The target is the polyketide cyclase/dehydrase/lipid transport protein from Sinobacterium.

Target sequence: MPILTLSETRIINATPTQVFQTVIGIDHYHRWNPWLKEAKGSVKPGDSVRVKVDLGRDKLEEYNHTILAYKTDKYFAWEDKGWFTFLTKGSRHRYFSLTEEGATHYRVELNLSGLFAGLAQRKFGAALSKGLAAEADALKNYCEAMTSN

Starting minibinder sequence: DSLAQIKHVIKFLEKLLKKFPDNKDIAKKIEKLRKIAKKYYKEVKEAGGDEDLAKEKMKKLTKILIENMEEFVENPEYGEEMLDELFEMRKEQ

Nothing here rests on a binding measurement; every structure and outcome is a prediction.

## Variant 1: Q5M

Q: What does Q5M do in the binder's first helix?

A: Predicted affinity stays about level, so the parent sequence is kept. Glutamine donates a hydrogen bond to the backbone of target W83, whereas methionine rests against target F86. The nonpolar contact may make up for the lost bond.

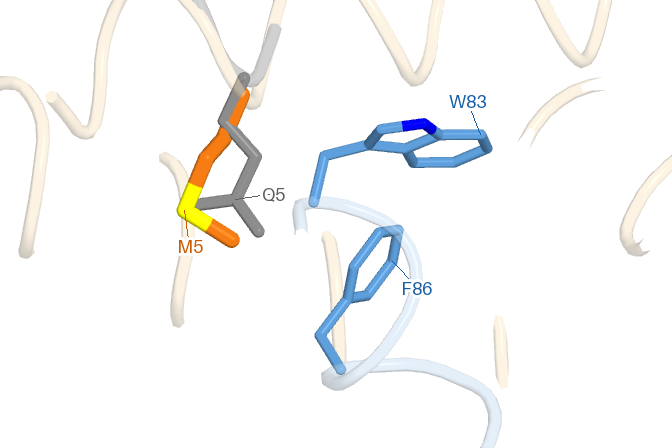
Q5M beside target W83 and F86, with the old side chain gray, the new one orange and target residues blue. Only one of the repeated predictions is pictured each time, with dashes for its possible hydrogen bonds; only those that persist from model to model count as bonds in the text.

## Variant 2: Q5D

Q: How does an acid fare there, with Q5D?

A: The calculation is indifferent, and Q5 stays. Aspartate touches target W83 but cannot donate the hydrogen bond to its backbone. That bond appears dispensable.

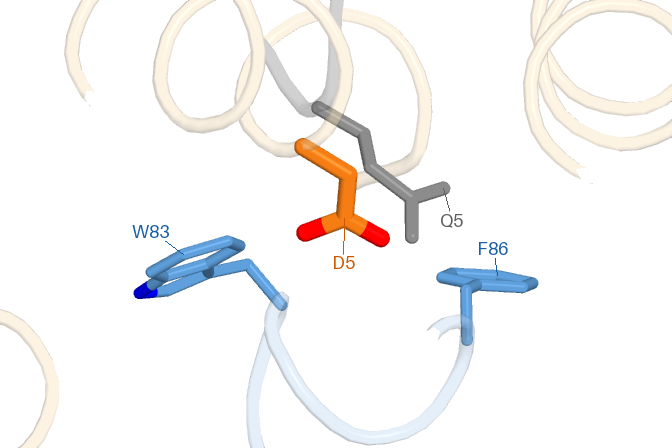
Q5D with target W83 and F86.

## Variant 3: L83F

Q: What follows from L83F in the binder's fourth helix?

A: Predicted affinity rises sharply, and this becomes the parent sequence. Leucine lies against target F116, L119, K123 and F124. Phenylalanine keeps these neighbors and adds A120, so its broad ring probably fills this largely nonpolar patch more fully. Elsewhere, binder M89 gains a backbone hydrogen bond to target W83, and binder R90 switches its salt bridge from target D80 to E61.

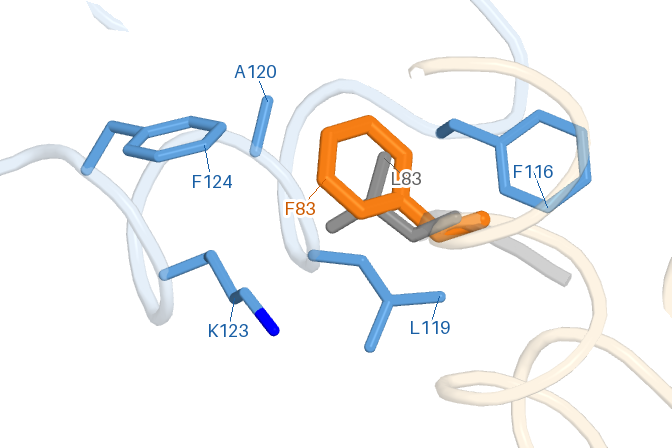
L83F among target F116, L119, A120, K123 and F124.

## Variant 4: F83I

Q: What happens when F83I puts a branched side chain there?

A: The calculation strongly disfavors it, and F83 stays. Isoleucine still meets target F116, L119 and A120 but loses K123 and F124, suggesting that shape and reach matter as well as hydrophobicity. Binder M89 loses its backbone bond, and binder R90 returns to target D80.

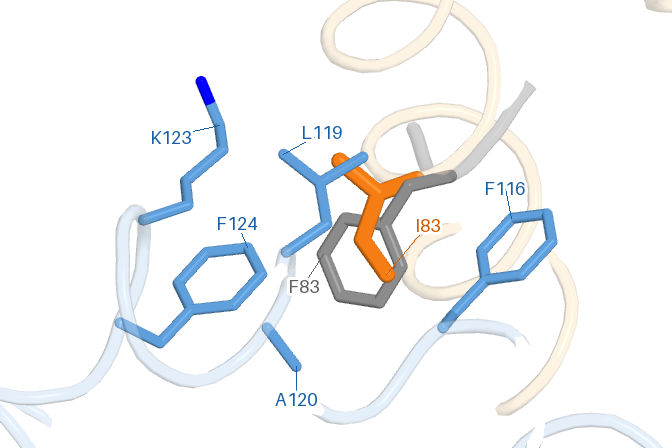
F83I among target F116, L119, A120, K123 and F124.

## Variant 5: F87L

Q: How does F87L fare, one turn along the same helix?

A: Predicted affinity falls, so the change is dropped. Phenylalanine touches target E61 and F124; leucine keeps F124 but trades E61 for K123. The ring may be needed to span this site. The binder also loses the M89 backbone bond and the bridge from R90 to target E61.

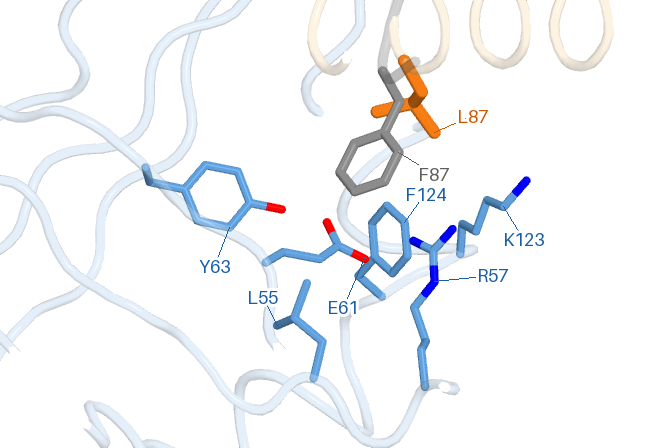
F87L with target L55, R57, E61, Y63, K123 and F124.

## Variant 6: F87K

Q: And what about a charge at that position, F87K?

A: Predicted affinity falls steeply, and F87 is retained. Lysine still touches target F124, but it loses E61 and brings a positive charge close to target R57. Repulsion probably compounds the loss of the ring. The same bonds from binder M89 and R90 disappear.

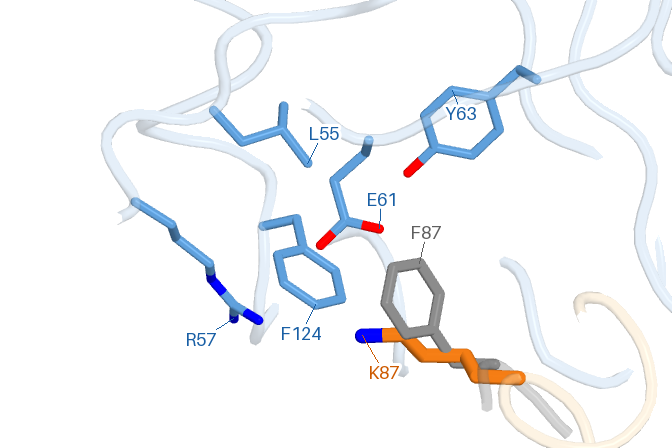
F87K with target L55, R57, E61, Y63 and F124.

## Variant 7: M69L

Q: What does M69L do in the binder's third helix?

A: The prediction hardly moves, and the parent sequence stands. Methionine and leucine each only graze target L115, so there seems to be little to gain or lose from the exchange.

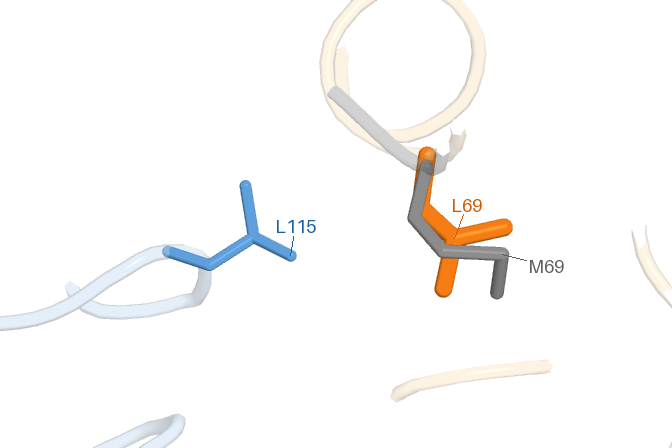
M69L near target L115.

## Variant 8: H8F

Q: What is the effect of H8F in the binder's first helix?

A: The calculation has no real preference, so H8 remains. Both rings lean on target W83, and making the ring more hydrophobic brings no new partner.

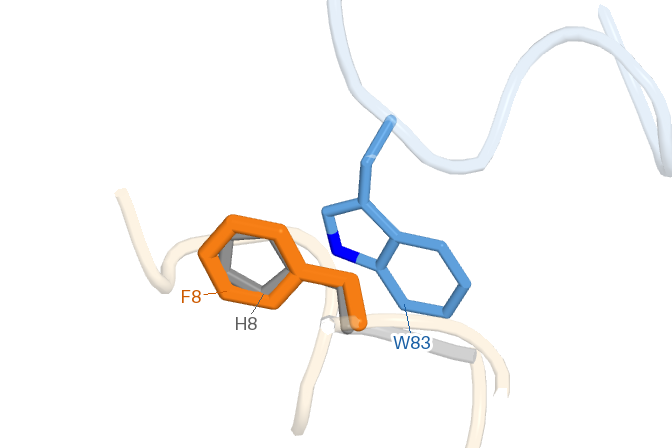
H8F beside target W83.

## Variant 9: M89K

Q: How does M89K fare, late in the binder's fourth helix?

A: It is disfavored by the calculation and set aside. The backbone hydrogen bond to target W83 survives, but lysine gives up methionine's side-chain contact with that tryptophan. A charged group may be a poor neighbor for this aromatic part of the target.

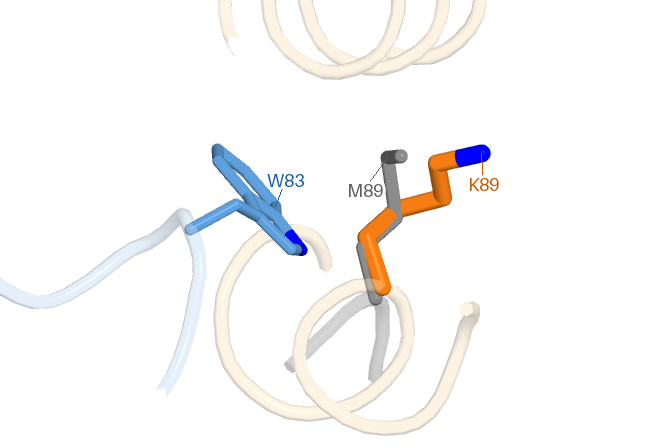
M89K beside target W83.

## Variant 10: R90V

Q: What comes of R90V at the next binder position?

A: Predicted affinity falls, and R90 is kept. Arginine forms a salt bridge with target E61, hydrogen-bonds to the backbone of E62, and lies along Y63 and F84. Valine, short and uncharged, retains only F84, which plausibly explains the decline. Binder M89 also loses its backbone bond.

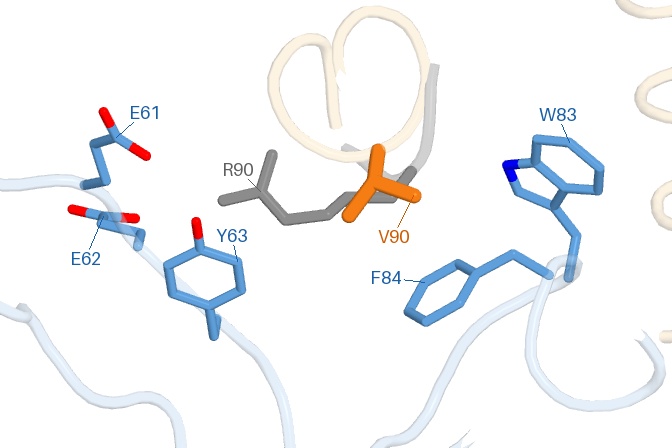
R90V with target E61, E62, Y63, W83 and F84.

## Variant 11: E80M

Q: What does E80M do, earlier in the binder's fourth helix?

A: The calculation favors it, and it joins F83 in the parent sequence. Glutamate's salt bridge with target R122 gives way to methionine lying against target L119, R122 and K123. Arginine and lysine have hydrocarbon stems, and covering these along with the leucine may be worth more than a charge pair that competes with water. Binder V73 now reaches target L119 too.

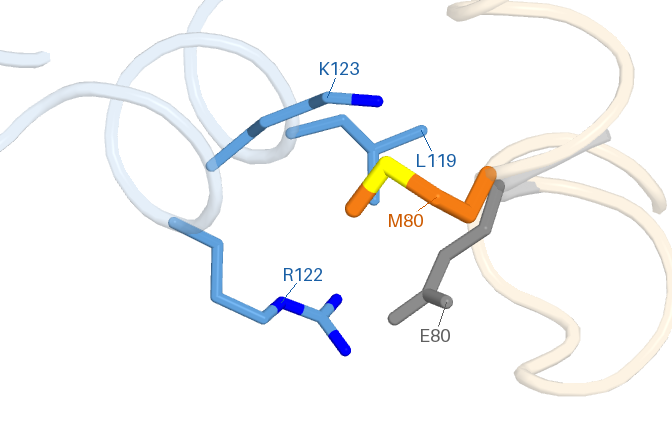
E80M with target L119, R122 and K123.

## Variant 12: M89L

Q: How does the binder respond to M89L?

A: Predicted affinity is essentially unchanged, so M89 stays. Like lysine, leucine keeps the backbone bond to target W83 and loses the side-chain contact. That loss alone therefore seems not to explain the lysine result, leaving charge as a likelier cause. Binder F12 also gains contact with target L87, which could compensate here.

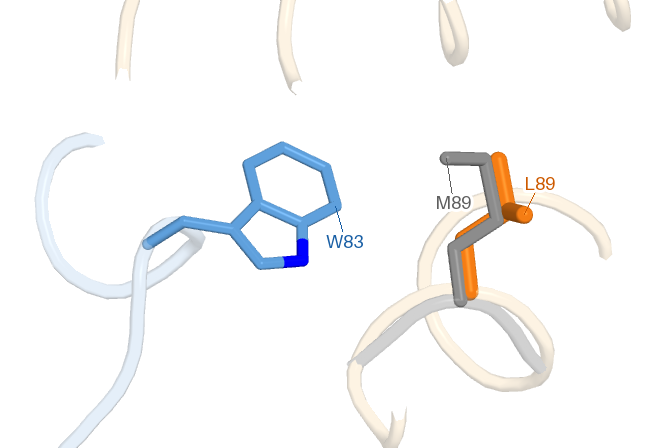
M89L beside target W83.

## Variant 13: R90M

Q: What happens with a long, neutral side chain, in R90M?

A: This variant is disfavored by the calculation, and arginine remains. Like valine, methionine keeps target F84 but loses E61, E62 and Y63, and binder M89 again loses its backbone bond. Length is apparently no substitute for arginine's charged, hydrogen-bonding tip.

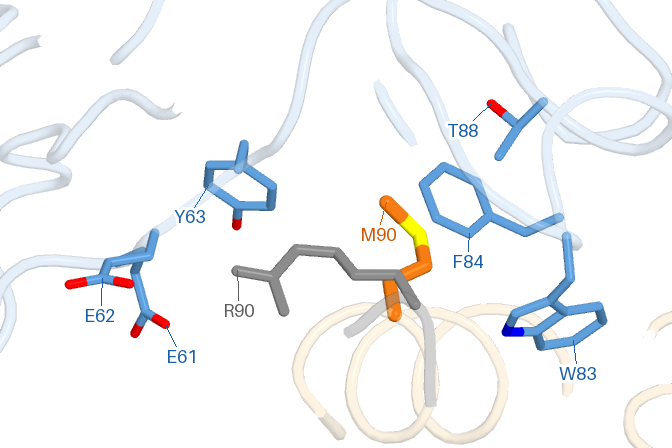
R90M with target E61, E62, Y63, W83, F84 and T88.

## Variant 14: H8N

Q: What does the small, polar substitution H8N do?

A: It leaves predicted affinity about where it was and is not carried forward. Asparagine touches target W83 as histidine does, and binder V9 now meets that residue as well. A ring seems optional at binder position 8.

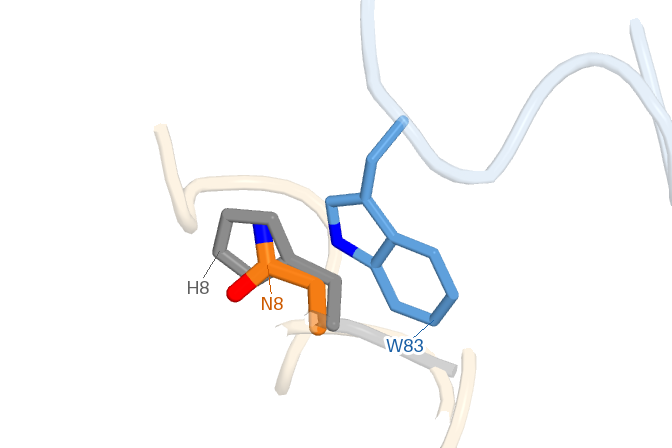
H8N beside target W83.

## Variant 15: F87L

Q: How does F87L fare with M80 in the binder?

A: Predicted affinity again falls, so F87 stays. In this parent sequence the ring spans target L55, E61 and F124, while leucine meets only K123 and F124. Binder M80 loses target K123, and binder M89 loses its backbone bond. In both backgrounds, the ring's reach appears to matter.

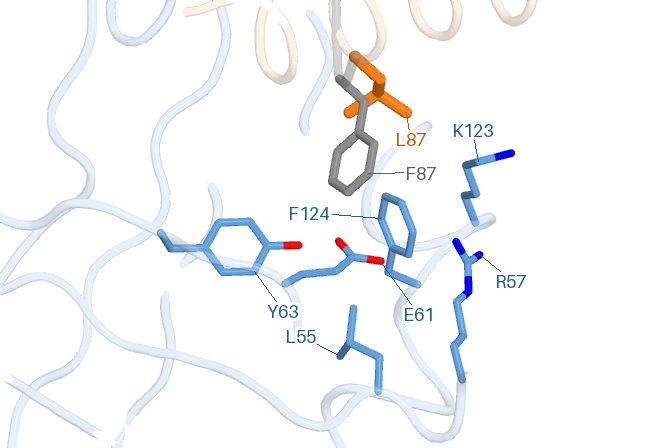
F87L with target L55, R57, E61, Y63, K123 and F124.

## Variant 16: F83L

Q: What does the reversal F83L do alongside binder M80?

A: The calculation disfavors it heavily, and the parent sequence is kept. Leucine touches target F116, L119, A120 and K123 but misses F124, while binder F87 loses target L55 and E61. Since leucine reaches A120 here, that contact alone cannot explain phenylalanine's advantage. The ring more likely covers the whole patch at once and helps seat the helix.

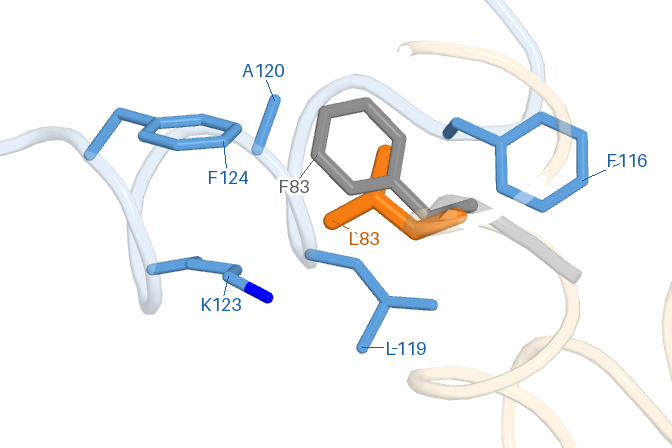
F83L among target F116, L119, A120, K123 and F124.

## What the target wants

The best design combines L83F and E80M, and its predicted affinity is far above that of the start.

Final sequence: DSLAQIKHVIKFLEKLLKKFPDNKDIAKKIEKLRKIAKKYYKEVKEAGGDEDLAKEKMKKLTKILIENMEEFVENPEYGMEMFDELFEMRKEQ

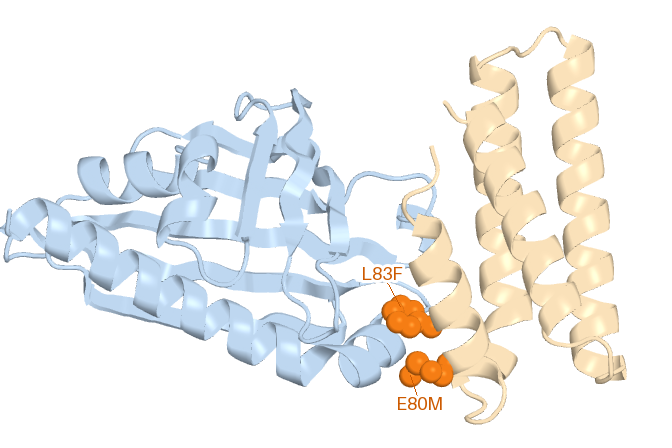
The final complex, with the target pale blue, the binder pale orange and the changed side chains, M80 and F83, as orange spheres.

The predictions favor a binder anchored by its fourth helix. They prefer phenylalanine at binder position 83, against target F116, L119, A120, K123 and F124, and again at 87, between target L55, E61 and F124. At binder position 90 they favor arginine, which pairs with target E61 and bonds to the E62 backbone. At 80, methionine along target L119, R122 and K123 is preferred to a salt-bridging glutamate.

Binder positions 5, 8 and 69 tolerate the changes tried, and 89 accepts methionine or leucine. Other modelled contacts go untested, including binder V9, M58, T62 and L65 around target F86, binder L86 against target W83, L87 and F116, and the salt bridge from binder D84 to target K123.

The calculation argues against smaller aliphatic side chains at binder positions 83 and 87, nonpolar replacements for binder R90, and lysine at 89 or, especially, at 87 beside target R57.